# An antibody Fv against large ribosomal subunit protein bL21

Target, bL21 (residues without a prefix): MYAVFQSGGKQHRVAEGQTVRLEKIEVAPGESVEFGDILMVSNGEDVKIGTPFVSGGKVTAEVVTHGRGEKVKIVKFRRRKHSRTQMGHRQWFTEVKITGISA

Starting Fv (heavy chain H: and light chain L:, each numbered sequentially): VH: QVQLQQSGAELVRPGASVTLSCKASGYDFTKYYVHWVKQTPVHGLEWIGTISLKQGYRAYNQKFKGKAILTAGKSSSTAYMELRSLTSEDSAVYYCTGKQDDEEYWGQGTLVTVSA VL: DVVMTQTPLSLPVSLGDQASISCRSSQSFDESDGFSYLHWYLQKPGQSPNLLIYKVSNRASGVPDRFSGSGSGTDFTLKISRVEAEDLGVYFCSQNNKSPPTFGGGTKLEIK

A model of the two together, with the target as the first chain:
């Protein structure tokens, strides 16, 4: 059984027990969250497709942790080797563990 | 400037339900999310739950699961909280609050009084 | 739940005094993203709470620099270097590191 849900303009295909990285959400680790913007749910051969969202569709998850991804150096070039600015730039994420899928 | 405008005071009977609203204006709706907070003299401030319009999630304090139901109207930029099966324990001031760009905004509060 | 214990419960002061409010958590915070989500609020009479300090030590926009926050682990402090009349009200700490988010019981700052 799997579902595709939409969060933060990105689609996530998930199954129960899976850990997924999402754009940071404002929920503390250990809290259960419910995603209601479900694009599809597949249970074997029984497939429900949303228009755009599956009515009554829900994905539940537990927030595991928040963190930052790998640093991305941002270098500003004005001219070759005359001016350079380097900044550490990391994206915030939230890891969640999928605890349930229903429709 | 960002504003959270809450619905007016409610006087309700035990066993009824009530729906409170929190309308947002003056901010980037793509960053909109709302926390709901209960305030009583006895228990102080308690987080009820959170709803995100952008990210499509809801989270509830376990204490309030089944008591509170969070929904939102995306086109109206309004968050809603339904309180079910009211008792005198539900008499409180209820706030909505949210954050944008390291700024935190609070609604003015809605007084709910549950009385026979 | 993480219990946030504030002391003192009431803090009578004279205008111009230094004030110090303590907030102790029942658990240390695991800082998965490197931050303690420990915040301070002021609620003036008849008003909603207003954010003063976020993430231990960062002043919110428009908050005077006489307010400072510090701490780590389980022990956090809000200091006011010179109390003014506009600072009177109830101060709350809160944590958002562990579910559910919780608040301290409040400290009433009042005139002697």
């Amino acid at each position: 059984m799997y579902a595709v849900f939409q969060s933060g303009g990105k689609q996530h295909r998930v199954a129960e027990g899976q850990t997924v990285r999402l754009e940071k959400i404002e929920v503390a680790p250990g809290e259960s969250v419910e995603f209601g913007d479900i694009l599809m749910v597949s249970n074997g051969e029984d497939v429900k497709i949303g228009t755009p969202f599956v009515s009554g569709g829900k994905v539940t998850a537990e927030v595991v942790t928040h963190g930052r991804g790998e640093k991305v150096k941002i270098v500003k070039f004005r001219r070759r080797k005359h001016s350079r600015t380097q900044m550490g730039h990391r994206q915030w994420f939230t890891e969640v563990k999928i605890t349930g899928i229903s429709a | 400037q960002v504003q959270l405008q809450q619905s007016g005071a409610e006087l309700v009977r035990p066993g009824a339900s009530v729906t409170l609203s929190c309308k947002a204006s003056g901010y980037d709706f793509t960053k909109y999310y709302v926390h709901w907070v209960k305030q009583t003299p006895v228990h102080g401030l308690e987080w009820i739950g959170t709803i995100s319009l952008k990210q499509g999630y809801r989270a509830y304090n376990q204490k309030f699961k089944g008591k509170a139901i969070l929904t939102a109207g995306k086109s109206s930029s309004t968050a809603y909280m339904e309180l079910r099966s009211l008792t005198s324990e539900d008499s409180a001031v209820y706030y909505c609050t949210g954050k944008q760009d390291d700024e935190e905004y609070w609604g003015q509060g809605t007084l709910v009084t549950v009385s026979a | 739940d993480v219990v946030m214990t504030q002391t003192p419960l009431s803090l009578p002061v004279s205008l111009g005094d230094q004030a110090s409010i303590s907030c102790r958590s029942s658990q240390s915070f695991d800082e998965s993203d490197g931050f303690s989500y420990l915040h301070w609020y002021l609620q003036k009479p008849g008003q909603s709470p207003n954010l003063l300090i976020y993430k231990v030590s960062n002043r919110a926009s428009g908050v005077p620099d006489r307010f400072s926050g510090s701490g780590s682990g389980t022990d956090f402090t809000l200091k006011i270097s010179r109390v003014e009349a506009e600072d009177l009200g109830v101060y709350f700490c809160s944590q958002n590191n562990k579910s559910p988010p919780t608040f301290g019981g409040g400290t009433k700052l009042e005139i002697k």

All structures and outcomes here were computed rather than measured, so every effect on binding is a prediction.

## Contacts of CDR-L3, CDR-H2 and CDR-L1

Step 1 introduced L:S99A in CDR-L3, and the design ranked higher than the starting Fv. The serine had lain against target G30 and E31 and formed a hydrogen bond with E31. Alanine gave up that bond but stayed against E31 and also touched A28. A small nonpolar group may suit this spot because it can pack without the cost of stripping water from a hydroxyl. The mutation was kept, and this design became the reference.

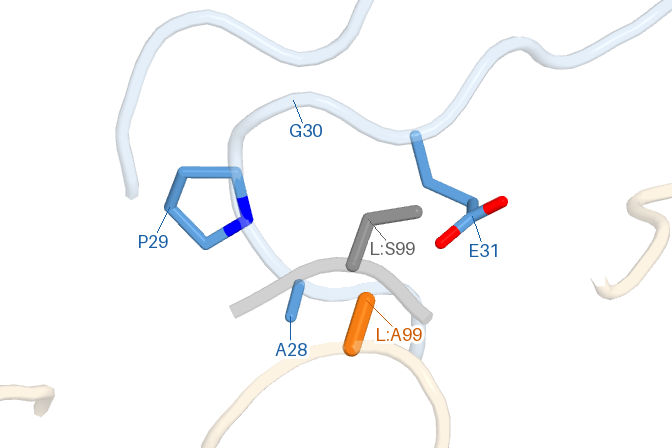
L:S99A beside target A28, P29, G30 and E31, with the old side chain gray, the new one orange and target residues blue. In every panel, a dashed line is a polar contact in that particular model; the text follows the consensus of the predictions, so the two can differ.

In step 2, H:Q55I in CDR-H2 ranked far lower than the reference. Glutamine had hydrogen-bonded to the backbone of E23 and K24, while its own backbone bonded to S7. Isoleucine preserved the S7 bond and packed against I25, but had no polar tip to offer the other partners. Nearby, H:Y57 gained contact with V33 and H:A59 lost contact with V27. The new hydrophobic packing apparently could not replace the polar link to the E23–K24 segment, and glutamine was retained.

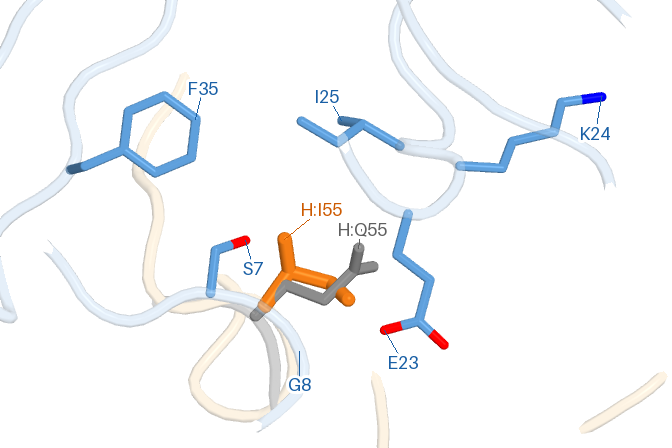
H:Q55I with target S7, G8, E23, K24, I25 and F35.

Step 3, L:Y37R in CDR-L1, left the ranking about the same. In the reference, the tyrosine only grazed K24. Arginine packed against H66 but placed a positive charge near K24, and L:K55 also came close to that lysine. The added packing and the electrostatic repulsion may have offset each other. The mutation was not carried forward.

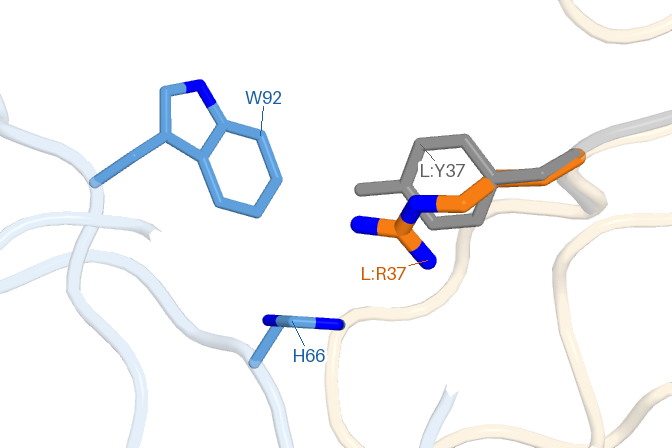
L:Y37R near target H66 and W92, with the old binder superimposed on the new pose.

H:R58I, in step 4, also ranked level with the reference. This CDR-H2 residue met E34, on a target strand, through a hydrogen bond between the two backbones. Isoleucine maintained that bond, and H:Y60 gained packing against E34. Because the link used main-chain atoms, the arginine's charge probably contributed little despite its acidic neighbor. The reference was unchanged.

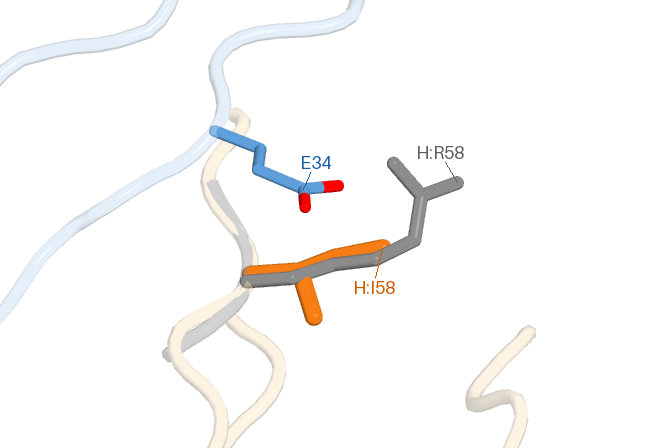
H:R58I beside target E34.

Step 5 made the mutation H:G56T, with no appreciable change in rank. Glycine had formed a backbone-to-backbone hydrogen bond with G36. Threonine lost it, instead bonding to the backbone of Q6 and resting against D37. This looked like an even exchange of contacts, and it showed that the position could accommodate a side chain. Glycine stayed in the reference.

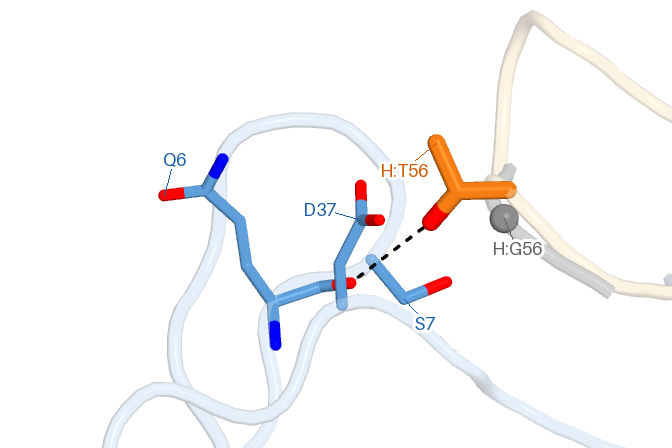
H:G56T among target Q6, S7 and D37.

## The light-chain loops

With L:N97P in step 6, the design ranked lower. Both asparagine and proline made only marginal contact with A28, so the contacts did not explain the drop. Proline restricts the backbone and removes its amide hydrogen, which might have disturbed the shape of CDR-L3. The mutation was discarded.

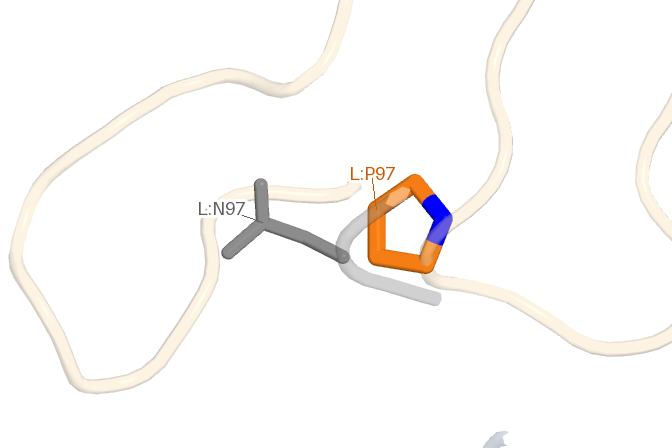
L:N97P, with no target residue near enough to be drawn.

Step 7 placed L:P100K in the same loop and ranked about equal to the reference. Proline had brushed E31, whereas lysine brushed A28, and the neighboring L:A99 lost its packing against E31. Although a lysine could in principle pair with that glutamate, no salt bridge appeared. An opposite charge in the vicinity thus brought no predicted benefit, and proline was retained.

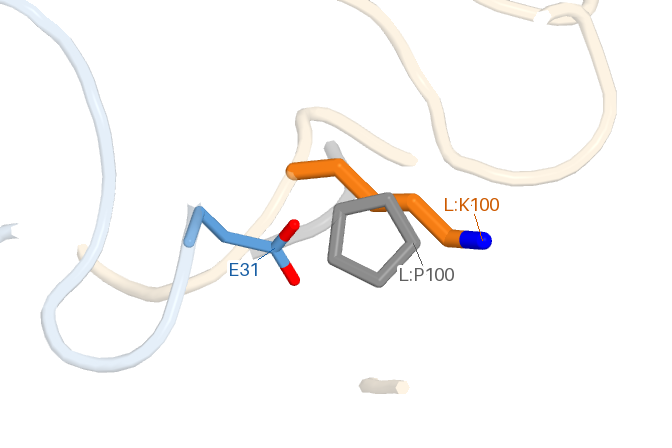
L:P100K near target E31.

L:A99R ranked lower in step 8. Alanine had packed against A28 and E31. Arginine still touched E31 and reached the backbone of E26 with a hydrogen bond, but the binding pose shifted. H:A59 lost contact with V27, and L:D33 lost contact with W92. The long side chain probably could not be accommodated without displacing both chains, at a cost greater than the new bond repaid. Alanine remained at this position.

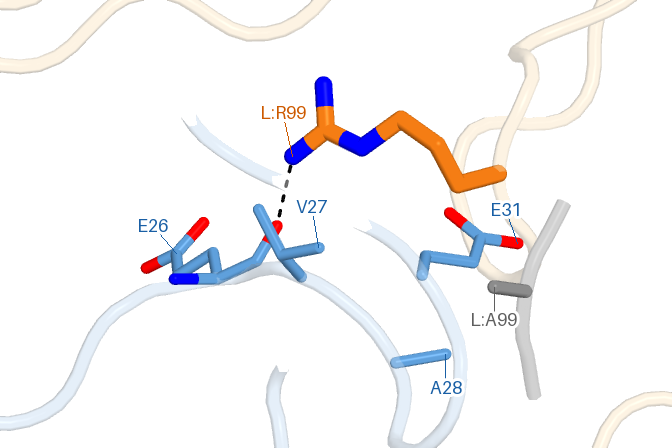
L:A99R with target E26, V27, A28 and E31.

In step 9, L:S32K in CDR-L1 ranked neither higher nor lower. The serine had only a faint contact with H66 in the reference model, and lysine found no consistent partner on the target. With little contact to lose, the position seemed able to tolerate a long, charged residue, presumably exposed to solvent. The mutation was not adopted.

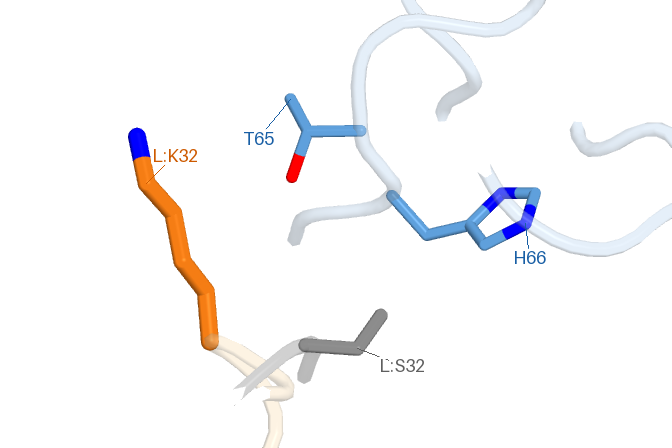
L:S32K near target T65 and H66, with the old binder superimposed on the new pose.

Step 10 tested L:P100D, which ranked lower than the reference. Where proline had only skimmed E31, aspartate set a negative charge close to it. The packing of L:A99 against E31 and of H:A59 against V27 was also lost. Lysine at this position had likewise cost the L:A99 contact without lowering the rank, so repulsion from E31, perhaps together with the lost V27 contact, was the likelier cause. Proline was again retained.

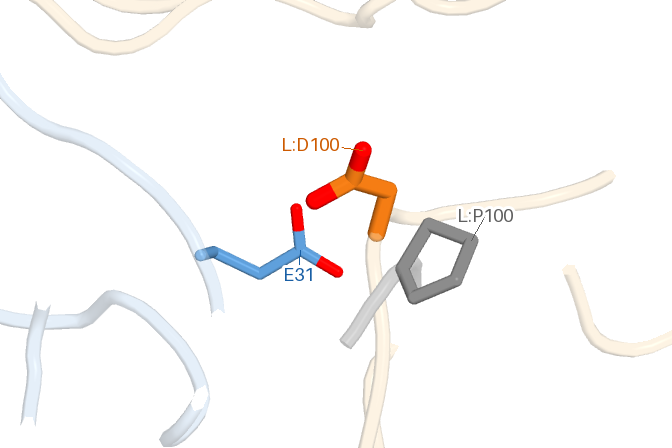
L:P100D near target E31.

## CDR-H2

Step 11, H:Y57H, ranked far lower. The tyrosine had packed against I25, V27 and F35, a hydrophobic patch formed by a target loop and the adjacent strand. With histidine, the complex could not be modeled with confidence, so no new contacts could be assigned. Its more polar ring was plausibly a poor match for this nonpolar surface. The reference kept its tyrosine.

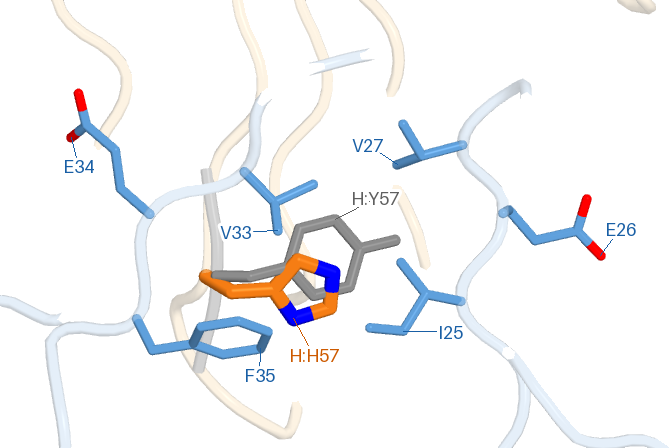
H:Y57H with target I25, E26, V27, V33, E34 and F35.

H:Q55Y, in step 12, ranked higher. Tyrosine kept the main-chain bond to S7 and replaced the glutamine's bonds to the backbone of E23 and K24 with a hydrogen bond to E23 itself. It also packed against G8, E23 and I25. Isoleucine had reached I25 too, but tyrosine combined broader packing with a polar link to E23, which probably accounted for the difference. This design, carrying L:S99A and H:Q55Y, became the reference.

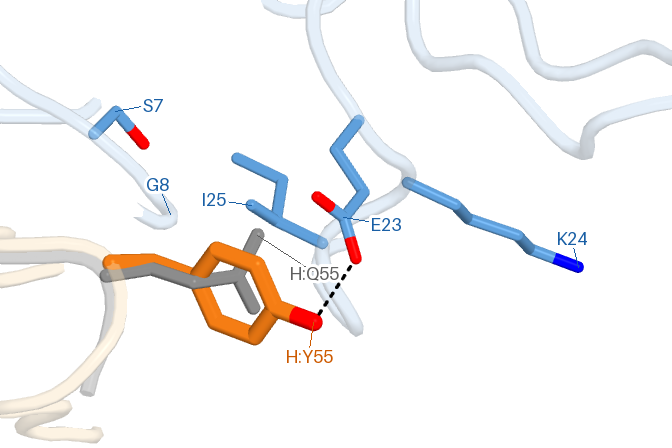
H:Q55Y with target S7, G8, E23, K24 and I25.

In step 13, H:G56S ranked lower than the new reference. Serine preserved the glycine's backbone bond to G36 and added both a hydrogen bond and packing with D37, so the contacts offered no explanation for the decline. Nor was it simply that any side chain was unwelcome, since threonine had been neutral, although that comparison was made before H:Q55Y was introduced. Glycine was kept.

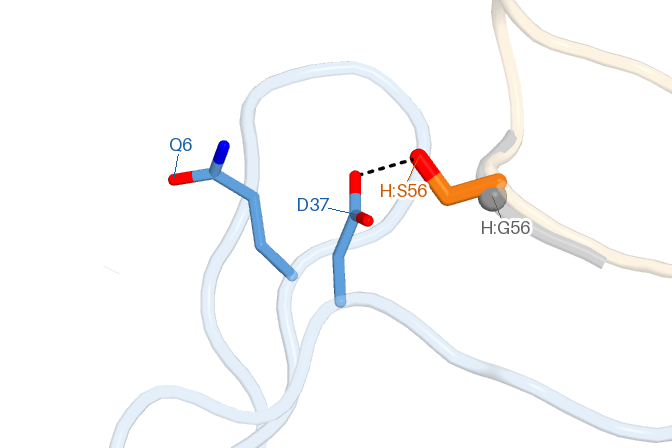
H:G56S beside target Q6 and D37.

Step 14 introduced H:Y57L, and the design ranked higher. Tyrosine had touched I25, V27 and F35, while leucine packed against I25 and F35 without reaching V27. The gain therefore did not come from more extensive contact. Taken with the histidine result, it suggested that nonpolar character and fit mattered more here than an aromatic ring. The mutation joined L:S99A and H:Q55Y in the reference.

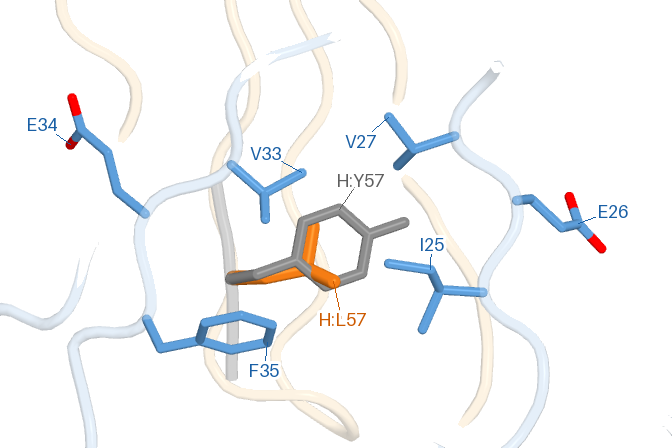
H:Y57L with target I25, E26, V27, V33, E34 and F35.

H:Y55V, in step 15, ranked lower. Valine retained the backbone bond to S7 and the contact with I25, but lost the tyrosine's packing against G8 and E23 and its hydrogen bond to E23. H:L57 picked up contact with V27, evidently without making up the difference. As with isoleucine, a short, branched hydrocarbon seemed unable to serve a site where glutamine and tyrosine had both extended a polar group to the E23 region. Tyrosine stayed.

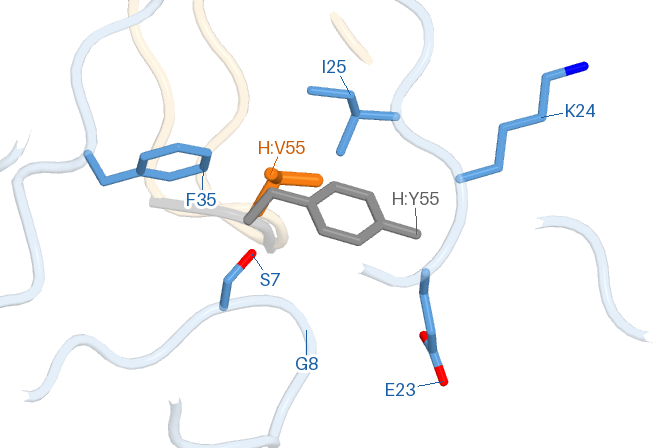
H:Y55V with target S7, G8, E23, K24, I25 and F35.

## CDR-H3 and CDR-L1

Step 16, H:D101G in CDR-H3, produced essentially no change in rank. Neither aspartate nor glycine held a persistent contact with the target. Removing the charge and adding backbone flexibility probably mattered little because the residue lay outside the binding surface. The reference was left as it was.

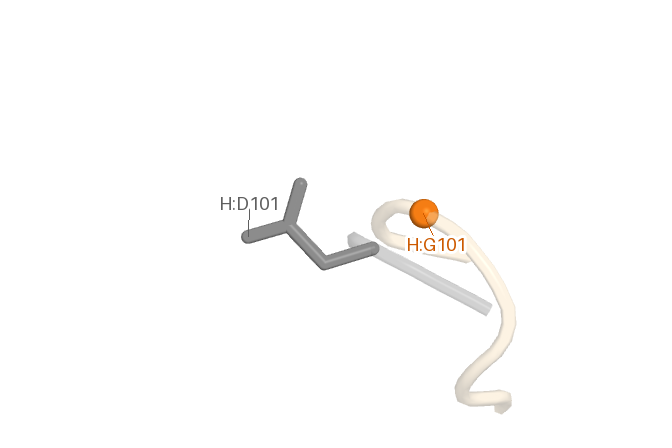
H:D101G, with no target residue within drawing range.

With L:G34I in step 17, the design again ranked about the same. This CDR-L1 glycine had no stable contact with the target, whereas isoleucine packed against W92. At the same time, L:S32 lost the hydrogen bonds it made in this reference to T65 and the backbone of H66, and L:D33 lost its packing against H66. The new hydrophobic contact appeared to be paid for elsewhere in the loop, and the mutation was not kept.

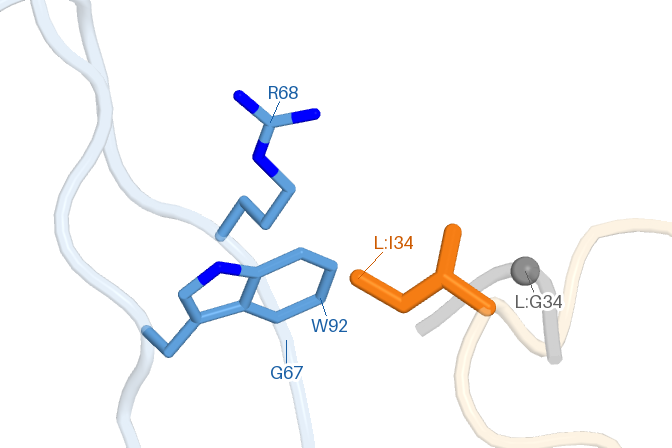
L:G34I near target G67, R68 and W92.

## The complete interface

The best design was the one from step 14, which carried L:S99A, H:Q55Y and H:Y57L. It ranked far higher than the starting Fv, and its interface was predicted with confidence.

Final Fv: VH: QVQLQQSGAELVRPGASVTLSCKASGYDFTKYYVHWVKQTPVHGLEWIGTISLKYGLRAYNQKFKGKAILTAGKSSSTAYMELRSLTSEDSAVYYCTGKQDDEEYWGQGTLVTVSA VL: DVVMTQTPLSLPVSLGDQASISCRSSQSFDESDGFSYLHWYLQKPGQSPNLLIYKVSNRASGVPDRFSGSGSGTDFTLKISRVEAEDLGVYFCSQNNKAPPTFGGGTKLEIK

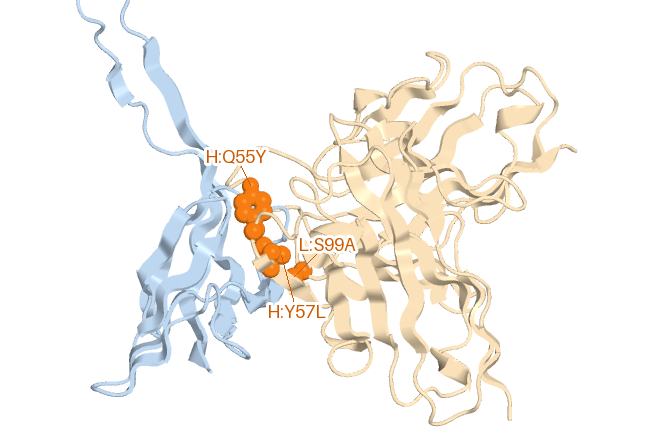
The whole final complex, with the target pale blue, the binder pale orange and the side chains that differ from the start shown as orange spheres.

In the final model, CDR-H2 carried much of the interface. The backbones of H:K54, H:Y55, H:G56 and H:R58 bonded to G8, S7, G36 and E34, respectively, and H:K54 formed a salt bridge with E23. H:A59 touched V27, H:Y33 lay against I25 and E26, and the framework residue H:W47 met E31. On the light chain, L:A99 packed against G30 and E31 and shared a backbone bond with P29. L:D33 formed a salt bridge with K24, L:Y37 hydrogen-bonded to that lysine, L:S32 bonded to T65 and H66, and L:F35 rested against W92. Several of these residues were never mutated, so their importance was inferred from the structure alone.

The predictions favored three side-chain features above all: a large residue at H:55 able both to pack and to hydrogen-bond with E23, as tyrosine did; a hydrophobic residue at H:57, preferably leucine, against I25 and F35; and a small nonpolar residue at L:99 beside E31. They tolerated the changes tried at H:58, H:101, L:32, L:34 and L:37, as well as threonine at H:56 and lysine at L:100, without rewarding them. They disfavored isoleucine or valine at H:55, histidine at H:57, serine at H:56, proline at L:97, a bulky arginine at L:99 and a negative charge at L:100 next to E31.